The starting design is a 74-residue, three-helix minibinder, modelled against a DUF5666 domain-containing protein from Chitinophagaceae. None of these binders has been made or assayed, so every structure and outcome here is computed.

Target sequence: MASKTKKIILYSIAGMVLIGTSIGYKMYNKEHFSVSGTRPSAAIAAIILHQTFSTDSTTAKNTFIGDEANQKIIQVDGEIAAIKEDQQGNTIILLKTATDGAFINCTMEGRTERINAGSKIVLKGICTGYNFDSEMGIPGDVILIRCIISN

Starting binder: PRRIRRLYALLRLFRRFLQDFQFNQYRQGQQQQQQQELRFLKDFYYNEIVEYIRENGIDYDAEFLRRIRRYLRR

Helix 1 runs across the target's Asp100–Phe103 segment to its Lys84–Gln87 stretch. Helix 3 lies against target Asp133, Glu135 and Met136, and both helices touch target Ile138. The surface is largely acidic, and the binder meets it with several arginines. Each round mutates the best design so far, the parent.

## Round 1

I53L/Y71F changes binder Ile53, which has no stable target contact, and Tyr71, which rests on target Asp133, Met136 and Ile138. The pair pushes predicted binding downward, and the parent stays. No reliable pose emerges. Phenylalanine lacks a hydroxyl that may suit the neighbourhood of target Asp133, though I53L could also disturb the fold.

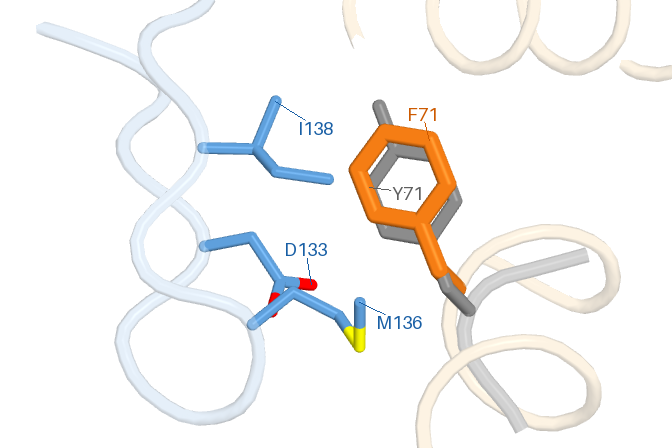
Y71F on the parent's pose near target Asp133, Met136 and Ile138, with the old side chain gray, the new one orange and target residues blue. The close-ups each come from a single predicted structure, whose polar contacts are dashed; the text goes by what most predictions agree on, which may be fewer bonds.

## Round 2

In A9L/R16G/Y71W, binder Ala9 touches target Asp100, and Tyr71 sits as before. Binder Arg16, though close to the like-charged target Lys84, pairs with target Asp141, hydrogen-bonds to the Gly101 backbone and lies against Phe103. The variant is predicted to bind more weakly than the parent and is dropped. Its placement is uncertain. Glycine removes Arg16's reach and tends to loosen a helix, a plausible cost alongside two bulkier substitutions.

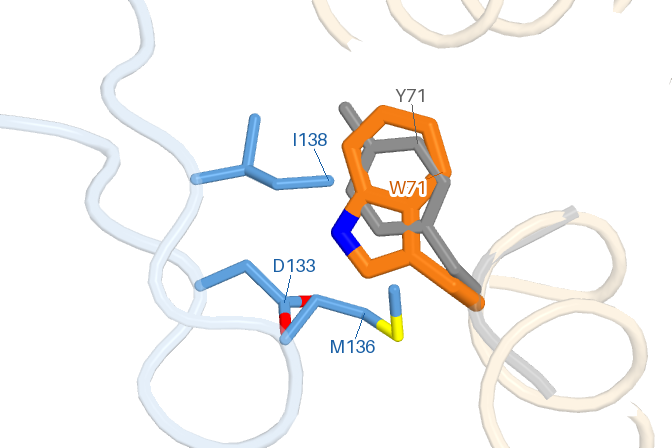
Y71W on the parent's pose, with target Asp133, Met136 and Ile138.

## Round 3

R27K/F64A alters binder Arg27, salt-bridged to target Glu85, and Phe64, which leans on target Met136. The computed call is unfavorable, so neither is kept. The model finds no convincing pose. Lysine keeps the charge with less reach, while alanine probably leaves the target methionine poorly covered.

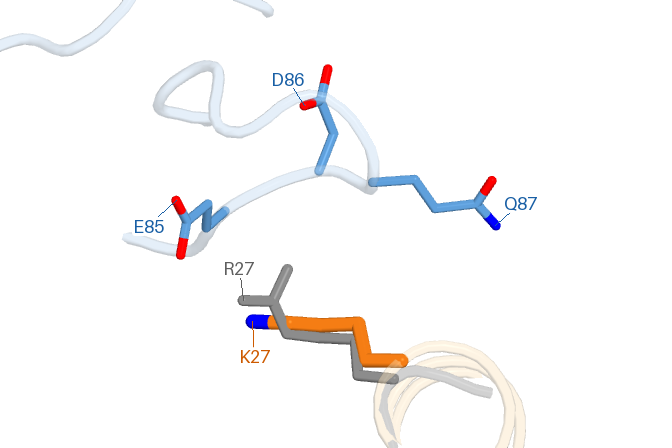
R27K on the parent's pose, with target Glu85, Asp86 and Gln87.

## Round 4

E48Q/F64Y/R67K changes binder Glu48, which has no lasting contact, Phe64 on target Met136, and Arg67 on target Glu135 and Met136. This is a far stronger predicted hit and becomes the parent. Binder Tyr64 and Lys67 keep the same partners, and Gln48 still has none, so the contacts do not explain the gain. Removing a negative charge may help against an acidic target, but no mutation is isolated.

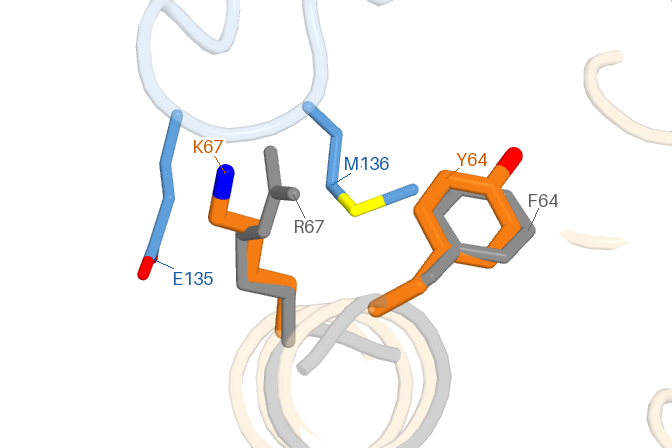
R67K and F64Y near target Glu135 and Met136, with the old binder laid onto the new pose.

## Round 5

D20N/L41M replaces binder Asp20, which pairs with target Lys84 and touches target Ile19, and Leu41, which meets target Ile8. Predicted binding heads sharply downward, and the parent stands. There is no dependable pose. Asparagine has aspartate's shape without its charge, so the lost salt bridge is a reasonable suspect.

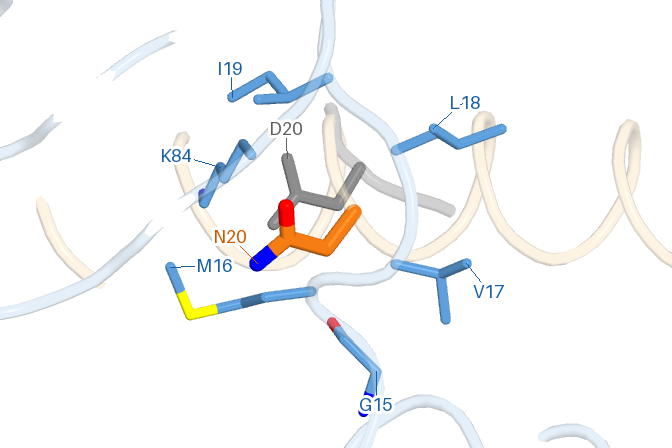
D20N on the parent's pose, with target Lys84 and Gly15–Ile19.

## Round 6

L11I/R12Y/R16K/F23I changes binder Leu11 on target Ile138, Phe23 on target Gln87, and both arginines facing target Gly101. Binder Arg12 hydrogen-bonds to the backbone of target Asp100 and Pro139 and lies over Gly101, Ala102 and Ile138. The predicted verdict is a badly impaired binder, which is discarded. No pose is trustworthy. Neither tyrosine nor lysine reproduces arginine's spread of hydrogen-bond donors, which likely suits these backbone carbonyls.

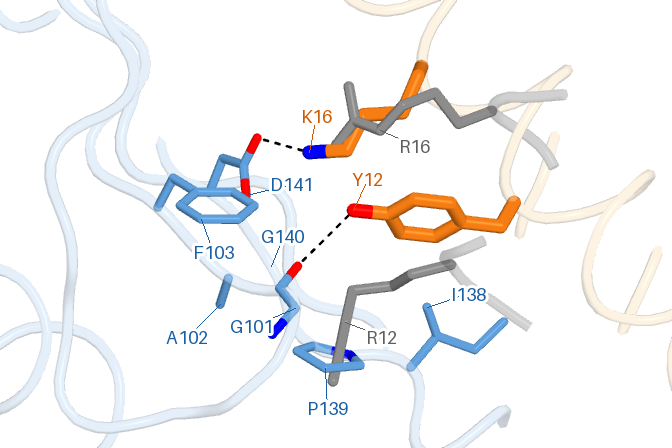
R12Y and R16K, with target Gly101–Phe103 and Ile138–Asp141.

## Round 7

L11K/E37H/L41M/K67R alters binder Leu11 on target Ile138, Glu37 and Leu41 on target Ile8, and Lys67 on target Glu135 and Met136. Together they drive modelled binding far down and are left behind. The pose is unresolved. The starting design accommodated arginine at binder position 67, so I would look first at the charged Lys11 against a hydrophobic partner, although L41M also featured in round 5.

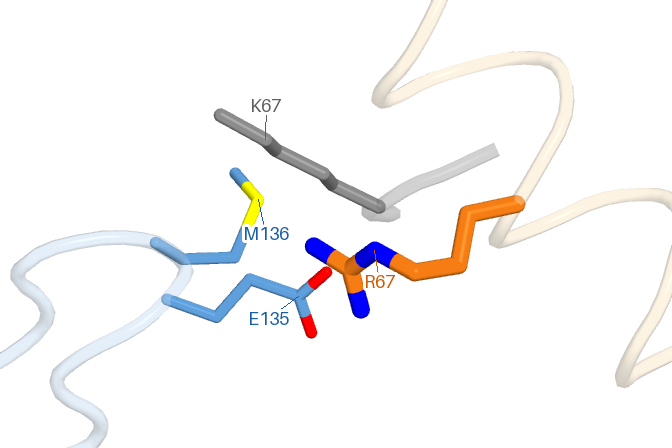
K67R on the parent's pose, with target Glu135 and Met136.

## Round 8

I68V/Y71F trims binder Ile68, which touches target Met136, and Tyr71, which spans target Asp133, Met136 and Ile138. The variant is expected to bind much more weakly, so the parent remains. It has no credible pose. Y71F has again appeared in a losing combination, suggesting a role for the hydroxyl, but valine could also loosen the packing around target Met136.

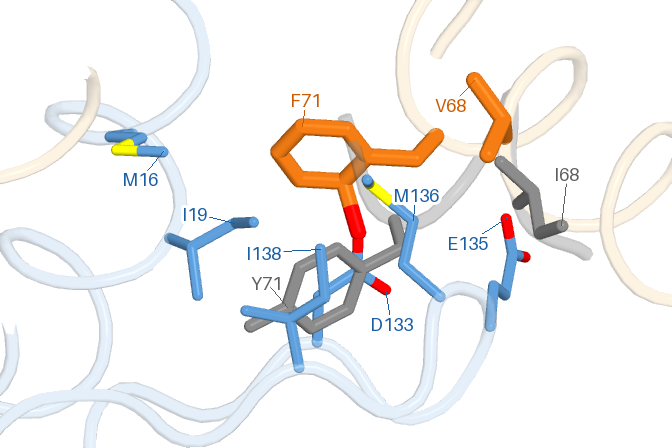
Y71F and I68V, with target residues including Asp133, Met136 and Ile138.

## Round 9

P1S/L11M changes binder Pro1, with no regular target contact, and Leu11, on target Ile138. The predicted effect is favorable, and both carry forward. Binder Ser1 stays free, while Met11 reaches target Met136 as well as Ile138. A flexible, unbranched hydrophobic chain may fit this patch better, though P1S could contribute.

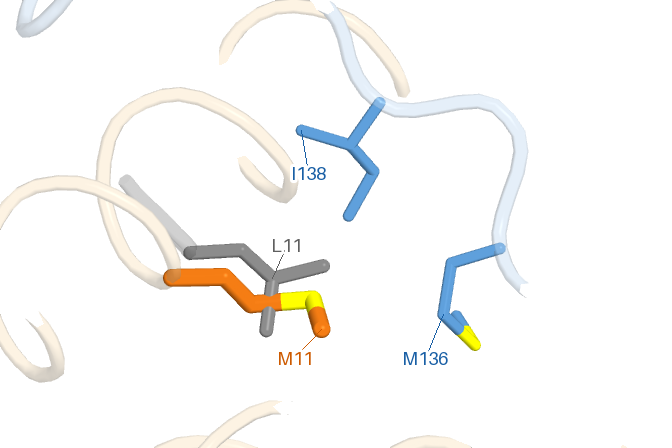
L11M, with target Met136 and Ile138.

## Round 10

A9N/M11V/F40M replaces binder Ala9 on target Asp100, Met11 on target Met136 and Ile138, and Phe40, which just grazes target Thr5. This is a far weaker predicted hit, and it is set aside. The model cannot place it reliably. Valine is short and a poor helix former, so it may give up what methionine offered.

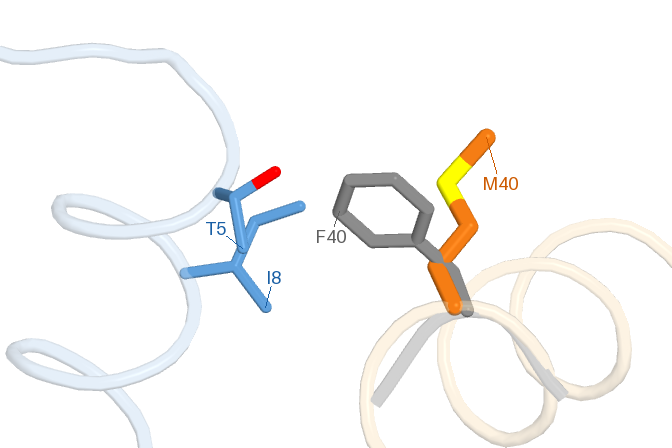
F40M on the parent's pose, with target Thr5 and Ile8.

## Round 11

F17E/Q25A changes binder Phe17, which touches target Ile13, and Gln25, which has no persistent partner. The predicted direction is upward, giving a new parent. Neither Glu17 nor Ala25 holds a target contact, so the interface offers no direct explanation. Alanine may steady helix 1, and the contact with target Ile13 appears dispensable.

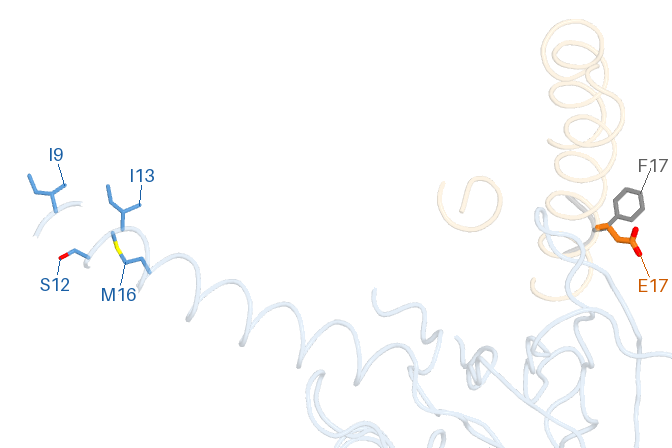
F17E, with target Ile9, Ser12, Ile13 and Met16.

## Round 12

F23Q/R27A/K67G/Y71V alters binder Phe23 and Arg27, on the target's Glu85–Gln87 stretch, and Lys67 and Tyr71, around target Met136. The computed verdict is a severely impaired binder, and the parent is retained. No clear pose results. Losing the salt bridge to target Glu85 while stripping side chains from helix 3 probably weakens both ends of the interface.

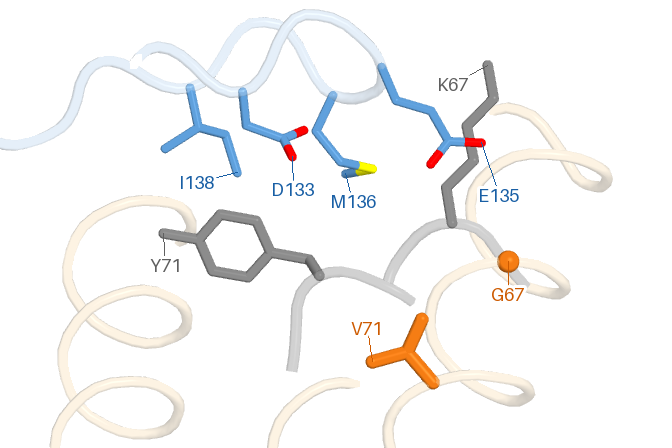
Y71V and K67G on the parent's pose, with target Asp133, Glu135, Met136 and Ile138.

## Round 13

A9R/R27N changes binder Ala9, against target Asp100, and Arg27, paired with target Glu85. The combination pushes predicted binding steeply downward and is not kept. Binder Arg9 gains a salt bridge to target Asp100, while Asn27 hydrogen-bonds to target Gln87 instead of pairing with Glu85. Salt bridges are apparently not interchangeable: the one lost may matter more, or arginine may bring costs of its own at position 9.

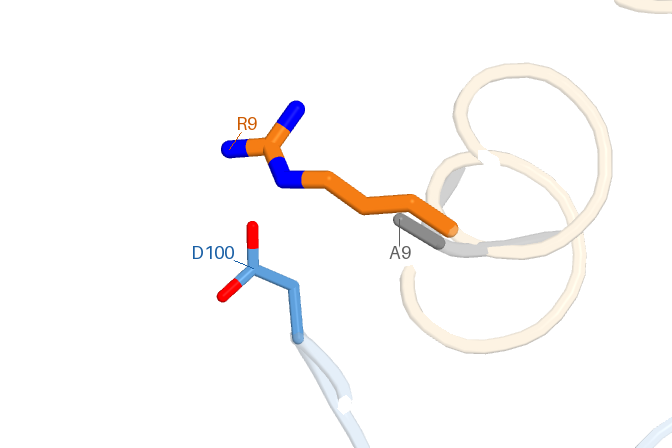
A9R, with target Asp100.

## Round 14

F23R/R70K replaces binder Phe23, lying along target Glu85, Asp86 and Gln87, and Arg70, which touches and pairs with target Glu135. The variant is predicted to be much weaker than the parent, which stays. Binder Lys70 preserves both interactions, and binder Glu63 no longer sits near the like-charged target Glu135. Arg23, however, holds no target contact despite the nearby acids, making that lost packing the likelier cause.

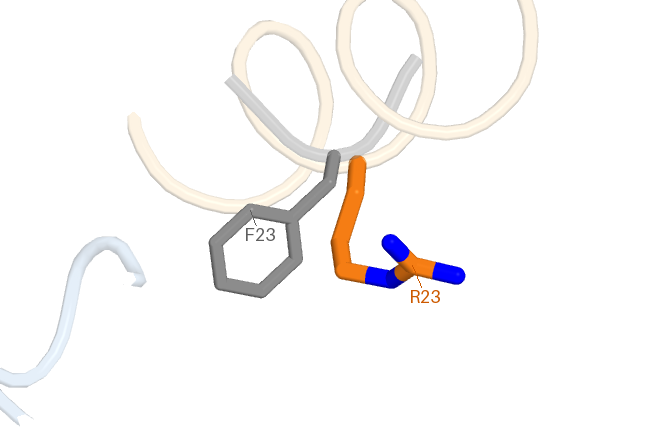
F23R, with the old binder laid onto the new pose and no target residue close enough to draw.

## Round 15

R16S/Y26T shortens binder Arg16, engaged with target Gly101, Phe103 and Asp141, and Tyr26, on target Gln87. The computed call is strongly unfavorable, and both are dropped. Binder Ser16 only brushes target Lys84, and Thr26 hardly reaches target Gln87. Binder Tyr8 gains a hydrogen bond to the target Met136 backbone, apparently too little to offset what the longer side chains supplied.

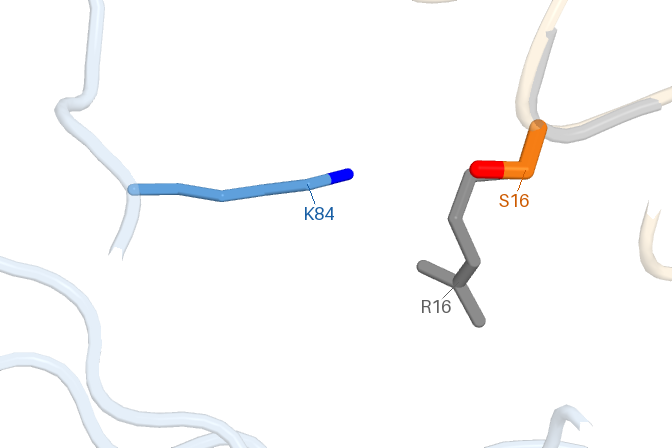
R16S near target Lys84, with the old binder laid onto the new pose.

## Round 16

L10M/F23N/F40E/A62E changes binder Phe23, on target Glu85–Gln87, along with Leu10, Phe40 and Ala62, none of which holds a target contact here. This is a stronger predicted hit and takes over as parent. Binder Asn23 still meets target Asp86 and Gln87, while the other three remain unengaged.

Nearby, binder Arg27 adds packing and a backbone hydrogen bond to target Glu85. Binder Asp20 now packs against target Lys84, and Arg16 is no longer close to that like charge, although Arg70 loses its packing on target Glu135. A smaller residue at 23 may let helix 1 settle better, but the credit belongs to the whole set.

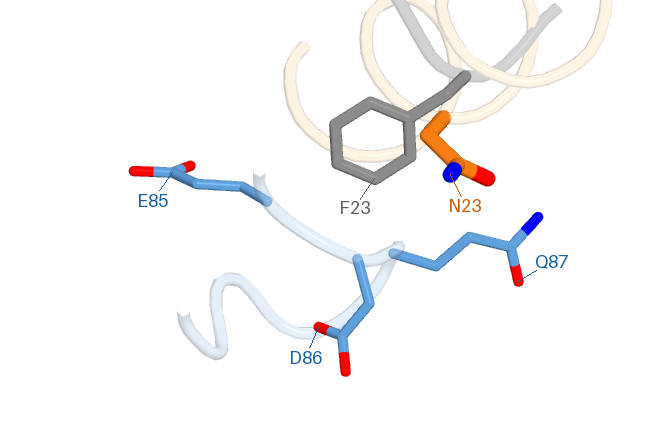
F23N, with target Glu85, Asp86 and Gln87.

## Round 17

R12H/N23V/Y26T/Y71K alters binder Arg12, bonded to the backbone of target Asp100 and Pro139, Asn23 and Tyr26 by target Gln87, and Tyr71 over target Met136 and Ile138. Modelled binding falls a long way, so the parent holds. The pose is uncertain. Histidine is probably too short to bridge the target's loops, and two aromatic contacts are given up as well.

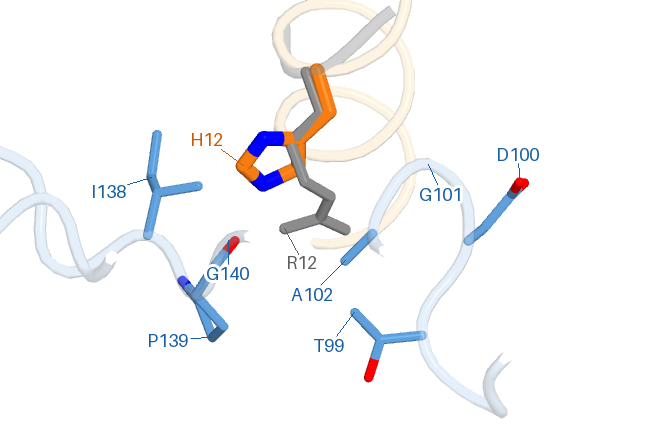
R12H on the parent's pose, with target Thr99–Ala102 and Ile138–Gly140.

## Round 18

R12W/N23M/R27K/K67T changes binder Arg12 between those loops, Asn23 on target Asp86 and Gln87, and Lys67 on target Glu135 and Met136. Binder Arg27 by now hydrogen-bonds to the backbone of target Glu85 and Asp86 besides making its salt bridge. The predicted verdict is a greatly impaired binder, which is not adopted. No reliable pose is found. Tryptophan's bulk and lysine's charge are probably poor substitutes for the arginines' hydrogen bonding.

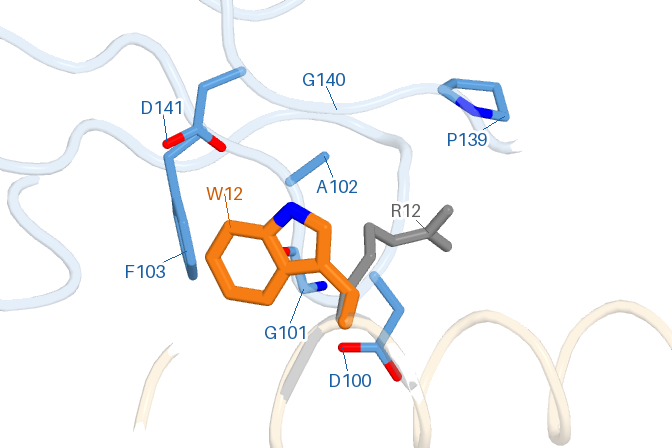
R12W on the parent's pose, with target Asp100–Phe103 and Pro139–Asp141.

## Round 19

Y8V/R12H/R16I/N23I replaces binder Tyr8 on target Ile138, Arg12 and Asn23 as just described, and Arg16, which contacts target Leu94, Gly101, Phe103 and Asp141. The set sends predicted binding far downward, and the parent is unchanged. The model gives no firm placement. Removing both arginines likely undoes the central polar network, and three beta-branched residues may also strain helix 1.

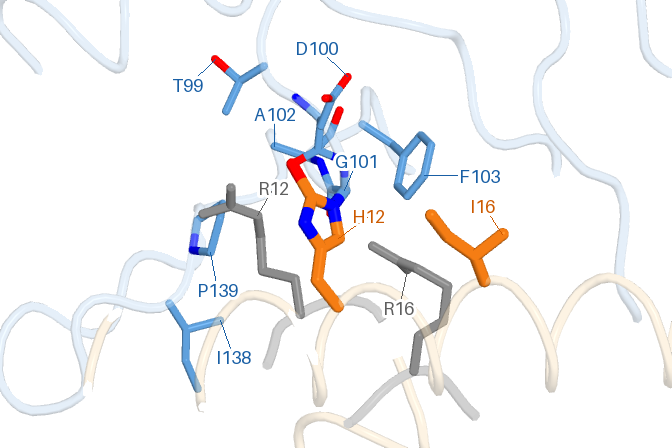
R12H and R16I, with target Thr99–Phe103, Ile138 and Pro139.

## What the target wants

The best design is the round 16 variant, which accumulates the mutations of rounds 4, 9, 11 and 16. It has a confidently modelled interface and is predicted to bind far better than the start.

Final binder: SRRIRRLYAMMRLFRRELQDFQNNAYRQGQQQQQQQELRELKDFYYNQIVEYIRENGIDYDEEYLRKIRRYLRR

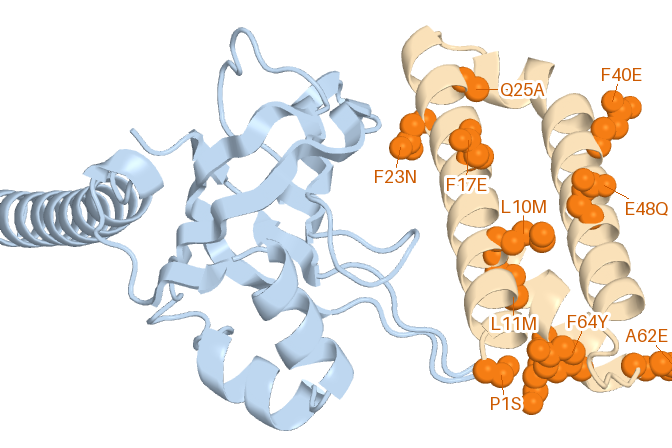
The final complex, with the target pale blue, the binder pale orange and side chains that differ from the start as orange spheres.

On helix 1, the predictions favor arginine at binder positions 12, 16 and 27. Arg12 bridges the backbone of target Asp100 and Pro139, Arg16 joins target Gly101 and Asp141, and Arg27 grips target Glu85 and the adjoining backbone. Binder Asp20 supplies the opposite charge for target Lys84. At target Gln87, the favored pairing is a compact, polar Asn23 with an aromatic Tyr26, while a small Ala9 sits against target Asp100.

Target Met136 and Ile138 appear to want hydrophobic cover, provided by binder Tyr8, Met11, Tyr64, Ile68, Tyr71 and the stem of Lys67. Binder Arg70 and Arg74 answer the flanking acids, target Glu135 and Asp133.

The predictions argue against replacing the three helix 1 arginines, even with lysine, and against neutralizing binder Asp20, changing Tyr71 or shrinking the side chains around target Met136. An extra salt bridge does not guarantee a gain. Because every round combines mutations, these preferences are inferences from the combinations and their contacts.